# Side-chain recognition in a nanobody designed against an Enterocloster protein

The target was the Fe-S metabolism associated domain-containing protein from Enterocloster, possibly a single domain of it.

Target sequence: MASLQLLYQWCERFHQADLLEQYDILLEQGMKLKEDAAICLEEYKIPGCKVNFYLNVYRREGKLKIRARSDSLLVCGVIAILKEIYEEDTEEICAKGGPMKLVEAIEDRIINPDIKQNGLKKLCEAMEMAAEVR

Starting nanobody, numbered sequentially rather than by an antibody scheme: QVQLQESGGGLVQPGGSLRLSCAASGSIFSIKSVGWYRQAPGKQREPVAISNSEGETVYAEPVKGRFTISRDNAQNKVYLQMNSLKPEDTAVYYCWLYTDRGFEISWGQGTQVTVSS

Every structure and binding outcome here was computed, and none was measured.

## Step 1: S33I and N52Y

Against the starting binder, S33I with N52Y won by a wide margin in predicted binding. In CDR1, S33 had made no steady contact, whereas I33 lay against target L27 and L73. In CDR2, N52 had touched and hydrogen-bonded to target Y23. The larger Y52 reached target Y23, L27 and L74 and hydrogen-bonded to S72. The pose shifted, and binder E56 picked up contacts with target Y23 and N112.

Both swaps plausibly helped by covering exposed hydrophobic helix surface. This design became the running best.

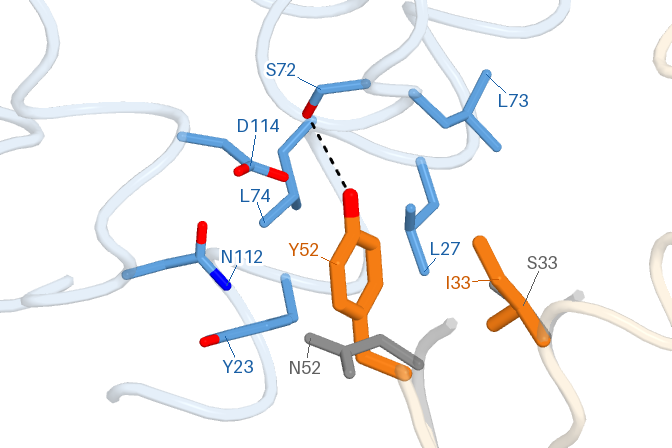
S33I and N52Y near target Y23, L27, S72, L73 and L74, with the old binder laid onto the new pose; old side chains are gray, new ones orange and target residues blue. Here and below, any dashes link polar atoms that lie close in one sampled model; the description keeps to bonds found in a majority of the models.

## Step 2: I50L, Y52W and I105L

After I50L, Y52W and I105L, the modelled interface was much less stable. I50 in CDR2 had rested on target L20, Y23 and L27, and I105 in CDR3 on target M31. The variant had no reliable pose, so its contacts were unknown. All three replacements were hydrophobic, suggesting that shape mattered as well as oiliness.

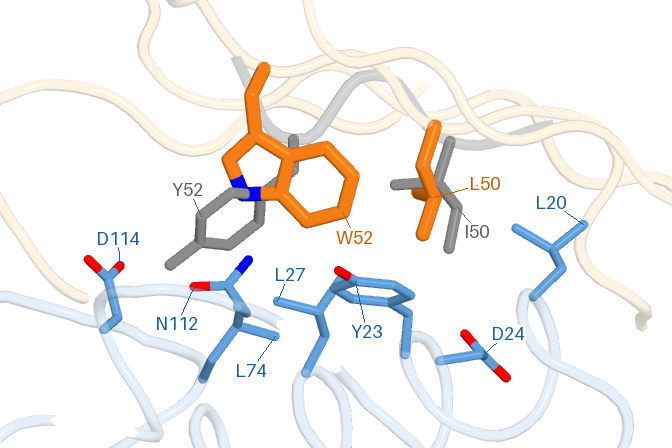
Y52W and I50L near target L20, Y23, L27 and L74.

## Step 3: S30R and I105Y

S30R with I105Y appeared to leave predicted binding about the same. Neither serine nor arginine at CDR1 position 30 held a contact. Y105 gave up the isoleucine's contact with target M31 at no evident cost, so that contact was probably dispensable. The running best stayed unchanged.

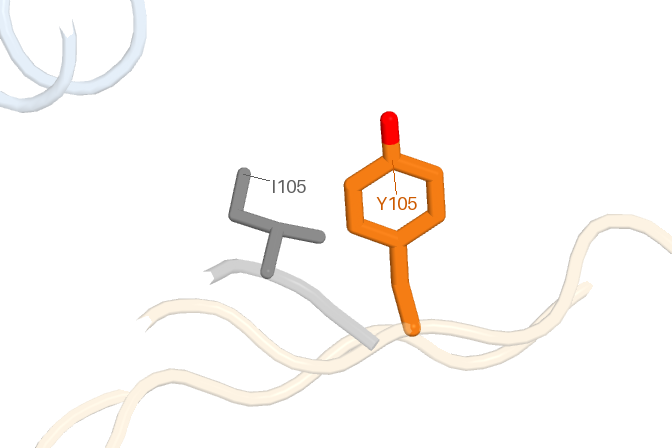
I105Y, with the old binder laid onto the new pose and no target residue close enough to draw.

## Step 4: Y52P, E56I and I105R

With Y52P, E56I and I105R, predicted binding fell steeply. P52 retained only target Y23 from the tyrosine's partners. E56 in CDR2 had hydrogen-bonded to target Y23 and N112, while I56 merely grazed L19, Y23 and R109. R105 still touched target M31. In the shifted pose, binder F103 met target L73 and binder I33 left it. Losing the tyrosine's reach was a plausible cause, though it was not tested alone.

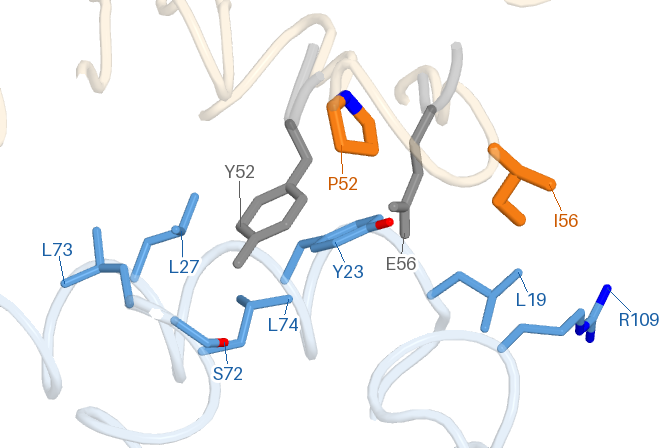
Y52P and E56I near target L19, Y23, L27, S72, L74 and R109.

## Step 5: Y52R, E56Y and Y98F

Relative to the running best, Y52R, E56Y and Y98F were predicted to be highly detrimental to binding. No dependable pose emerged. Arginine put a flexible, charged chain where a ring had lain against target leucines, and E56Y removed the carboxylate that had bonded to target Y23 and N112. In CDR3, Y98F took only a hydroxyl from a residue touching target M31 and L73. The blame could not be divided.

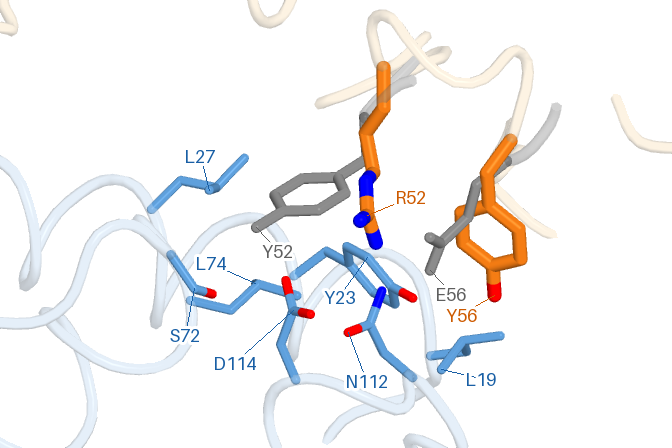
Y52R and E56Y near target Y23, L27, S72, L74 and N112, with the variant laid onto the earlier pose.

## Step 6: I33A, I50A and I105F

I33A, I50A and I105F lost heavily to the running best in predicted binding. The complex could not be modelled with confidence. Binder I33 and I50 had together covered target L20, Y23, L27 and L73, and alanines were probably too short to do so. Any effect of F105 on the contact with target M31 remained unknown.

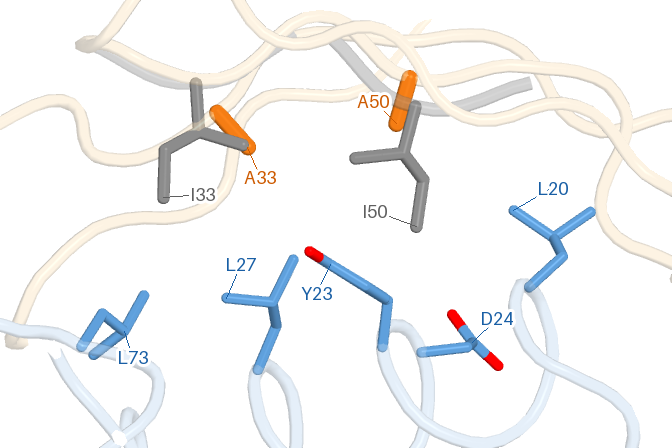
I50A and I33A near target L20, Y23, L27 and L73, with the variant laid onto the earlier pose.

## Step 7: E56I, F103T and I105Y

The interface after E56I, F103T and I105Y was predicted to be more stable. I56 lay against target Y23, without the glutamate's hydrogen bonds to Y23 and N112. In CDR3, F103 had lacked a steady partner, T103 brushed target M31, and Y105 touched M31 as isoleucine had.

These contacts did not clearly explain the gain, although exposed hydrogen bonds can be worth little when water competes for them. E56I was evidently tolerable here, which pointed to its companions as the trouble in step 4. All three swaps were carried forward.

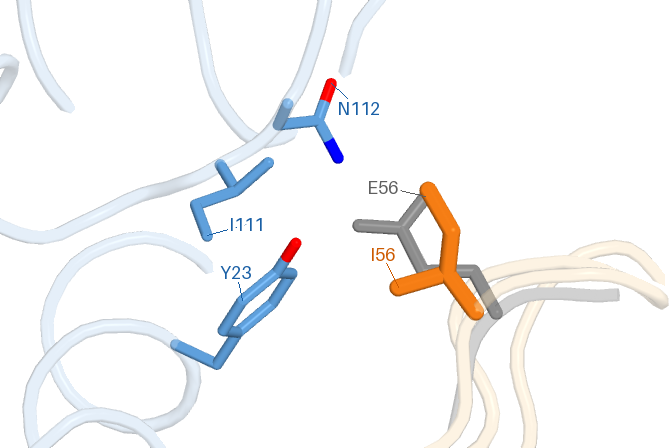
E56I near target Y23, I111 and N112.

## Step 8: Y52H and V58L

Y52H with V58L appeared to impair predicted binding severely. Y52 had by now hydrogen-bonded to both target S72 and D114. The shorter H52 bonded to N112 instead and kept Y23, but lost L27 and L74. L58 in CDR2 touched target L19, L20 and Y23, just as valine had.

Binder I33 also lost target L73, and binder I50 lost D24 and L27. A new hydrogen bond from binder Y98 to the target's D71 backbone apparently could not offset the thinner packing.

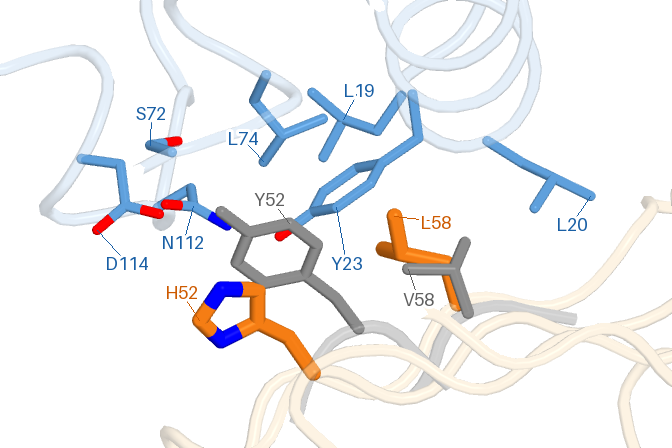
Y52H and V58L near target L19, L20, Y23, S72, L74, N112 and D114.

## Step 9: I33P, W96Y and Y98N

Predicted binding dropped sharply with I33P, W96Y and Y98N, and no trustworthy pose remained. W96 in CDR3 had covered target L27 and M31, Y98 had touched L73, and I33 had bridged L27 and L73. Each swap shrank a side chain facing this hydrophobic patch, and proline may also have distorted CDR1.

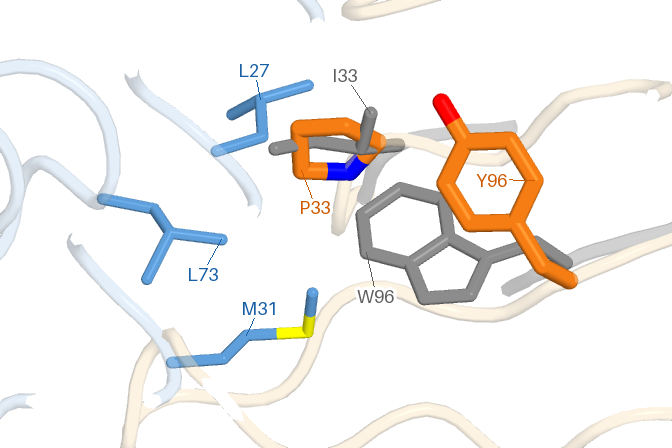
I33P and W96Y near target L27, M31 and L73, with the variant laid onto the earlier pose.

## Step 10: I56V, V58G and Y98D

I56V, V58G and Y98D were likely very harmful to binding in the model. The binder adopted a different pose. V56 left target Y23 and only skimmed L19 and R109. G58 kept a faint touch on target L20, where valine had covered L19, L20 and Y23. D98 left target L73 and scarcely reached S72 and L74. Trimming two side chains and placing a charge near leucines plausibly removed the support for the earlier pose.

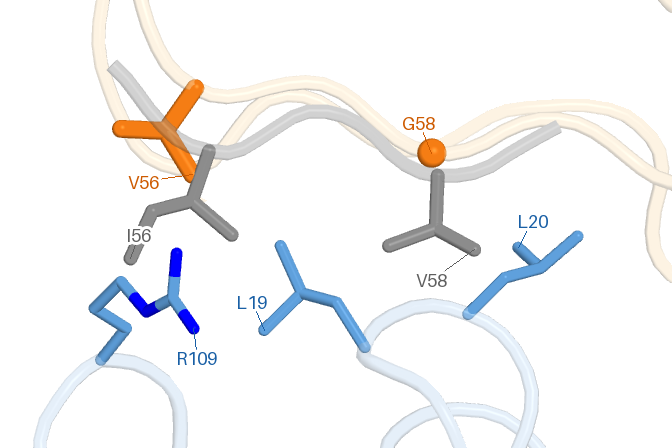
V58G and I56V near target L19, L20 and R109, with the old binder laid onto the new pose.

## Step 11: S30R, G55D and Y98H

Against the running best, S30R, G55D and Y98H won on predicted binding. Position 30 and CDR2 position 55 had no steady contact before or after, and H98 rested on target L73 as tyrosine had. The contacts left the improvement unexplained, though they showed that a smaller ring could serve at 98. This variant became the running best.

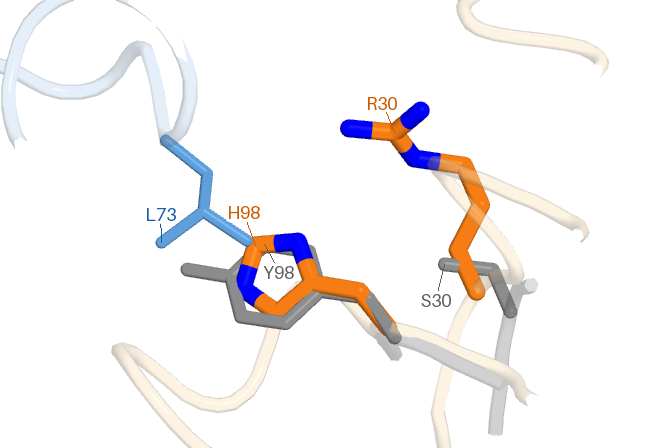
Y98H and S30R, shown with target L73.

## Step 12: I50Q, Y52V and T103M

I50Q, Y52V and T103M made the predicted interface far less stable, leaving no credible pose. Glutamine brought a polar amide to a position that had covered target L20, Y23, D24 and L27. Valine lacked the ring and hydroxyl of Y52, and methionine was ill-suited to replace the hydrogen bond that T103 now made to target E35. Any of these could have contributed.

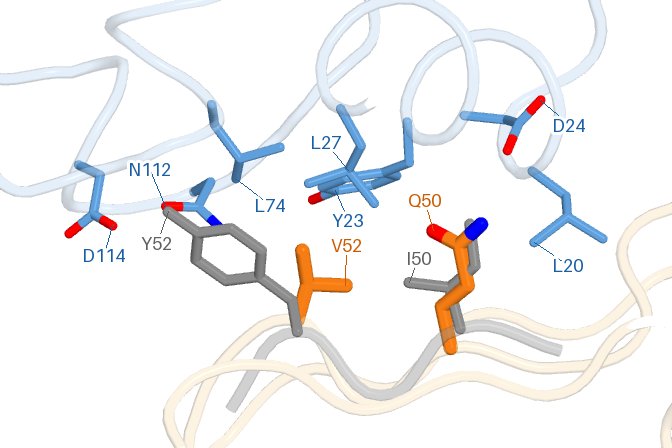
Y52V and I50Q near target L20, Y23, D24, L27, L74 and D114.

## Step 13: Y52F, Y59N and Y105V

Y52F, Y59N and Y105V appeared to weaken predicted binding. F52 lay against target Y23, L27 and L74 but, lacking a hydroxyl, could not bond to S72 or D114. CDR2 position 59 still only grazed target L20, and V105 kept M31.

Binder I33 lost target L27 and L73, and binder I50 lost Y23, while binder I56 and T103 found new contacts. The hydroxyl may therefore have helped to seat the neighbouring side chains.

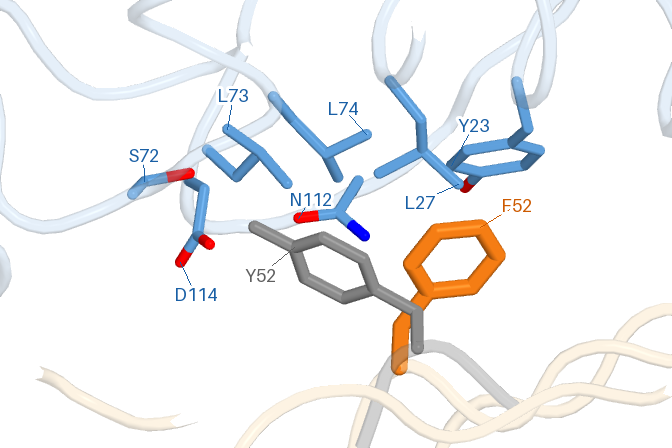
Y52F near target Y23, L27, S72, L74 and D114.

## Step 14: I33L, Y52F and V58A

With I33L, Y52F and V58A, computed binding went down markedly. L33 traded target L27 and L73 for L74. F52 again lacked the tyrosine's hydrogen bonds, and left target Y23 to lie against L74, N112, P113 and D114. A58 kept target L19 and L20 but lost Y23. The hydrogen bonds from binder K32 to the target's D71 backbone and from binder T103 to target E35 also vanished. The deeper loss than in step 13 suggested a further cost at 33 or 58.

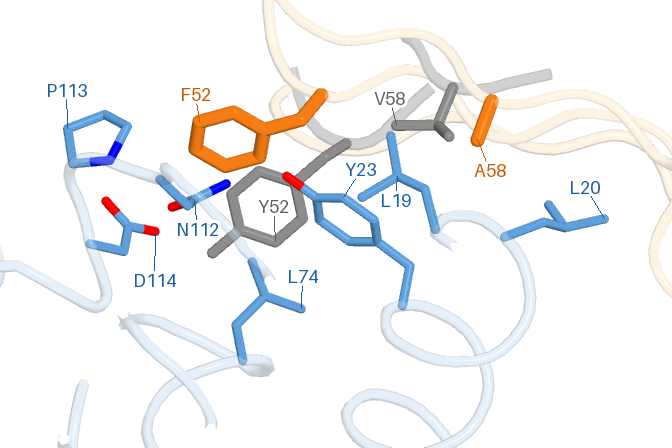
Y52F and V58A near target L19, L20, Y23, L74, P113 and D114.

## Step 15: I33V and W96F

Relative to the running best, I33V with W96F was expected to be strongly detrimental to binding. V33 kept target L27 but lost L73. F96 retained only M31 from the tryptophan's partners, target L27, M31 and L73. Binder K32 exchanged its backbone bond for a salt bridge with target D114, and binder T103 moved from target E35 to R69 and L73. These new contacts seemingly could not repay the lost hydrophobic cover.

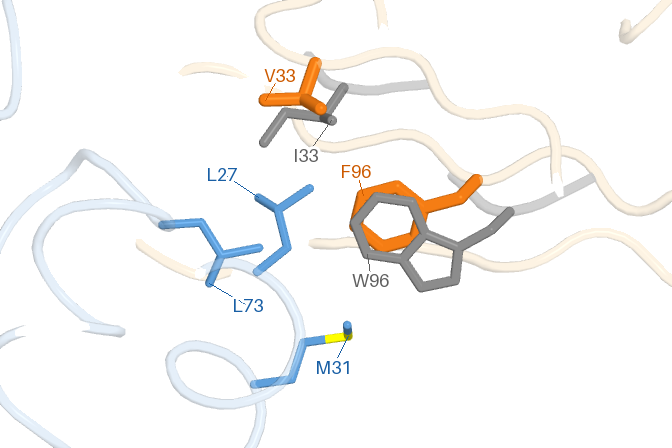
W96F and I33V near target L27, M31 and L73.

## Step 16: K32H and I50H

K32H with I50H lost to the running best in predicted binding. In CDR1, H32 had no steady partner, whereas lysine had bonded to the target's D71 backbone. H50 kept target L20, Y23 and D24 but lost L27. Binder I56 gained target N112 and P113, but binder I33 lost L73, and the unchanged Y52 lost both hydrogen bonds. The disturbance apparently spread beyond the swapped sites.

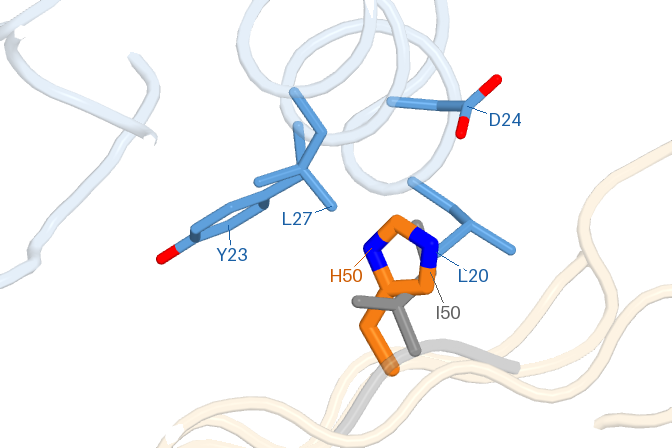
I50H near target L20, Y23, D24 and L27.

## Step 17: I50V, Y59H and T103D

After I50V, Y59H and T103D, the modelled interface was considerably less stable. V50, one carbon smaller than isoleucine, kept target L20 but lost Y23, D24 and L27. H59 was as peripheral as tyrosine. D103 exchanged the hydrogen bond to target E35 for a salt bridge with R69, and binder framework Y37 stopped packing against target D24. As in step 15, a new salt bridge did not appear to compensate for poorer packing.

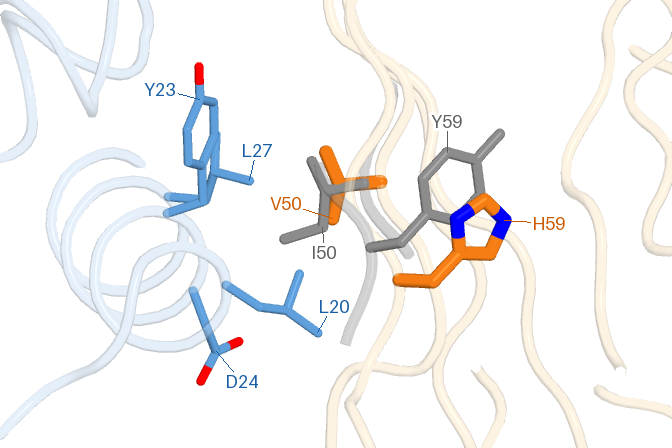
I50V and Y59H near target L20, Y23, D24 and L27.

## The overall best design

The best design came from step 11 and carried S30R, S33I, N52Y, G55D, E56I, Y98H, F103T and I105Y. Its interface was modelled with confidence, and its predicted binding was far better than that of the start.

Final sequence: QVQLQESGGGLVQPGGSLRLSCAASGSIFRIKIVGWYRQAPGKQREPVAISYSEDITVYAEPVKGRFTISRDNAQNKVYLQMNSLKPEDTAVYYCWLHTDRGTEYSWGQGTQVTVSS

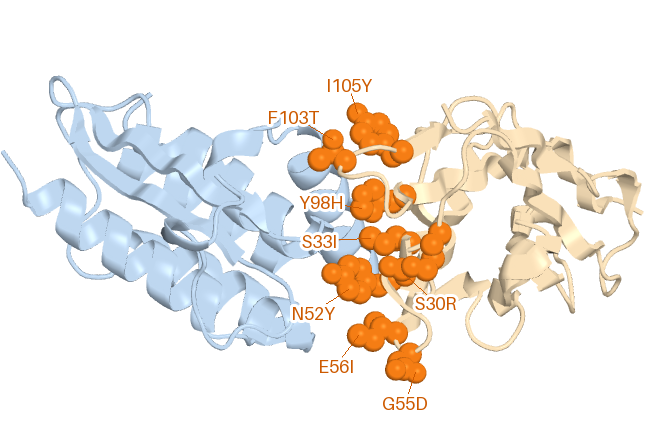
The whole final complex, with the target pale blue, the binder pale orange and side chains that differ from the start as orange spheres.

## What the predictions favored

The predictions favored close cover of the target's helical patch of L19, L20, Y23, L27, M31, L73 and L74. On the binder, this meant isoleucine at 33 and 50, valine at 58 and tryptophan at 96. It also meant tyrosine at 52, with its ring on target Y23 and L74 and its hydroxyl available to S72 and D114. Every variant that replaced one of these five fared worse, although swaps always came in groups, so individual contributions remained inferences.

Around this core, binder K32 bonded to the target's D71 backbone and binder T103 to target E35, while framework Y37 and P47, never varied, met target D24. Histidine or tyrosine at 98 served against target L73. Positions 30, 55, 56 and 105 seemed more accommodating.

The predictions argued against shrinking the core side chains, making them charged or more polar, or removing the hydroxyl at 52. They also cautioned against treating leucine or valine as equivalent to isoleucine, and against giving up hydrophobic fit for a salt bridge at the edge.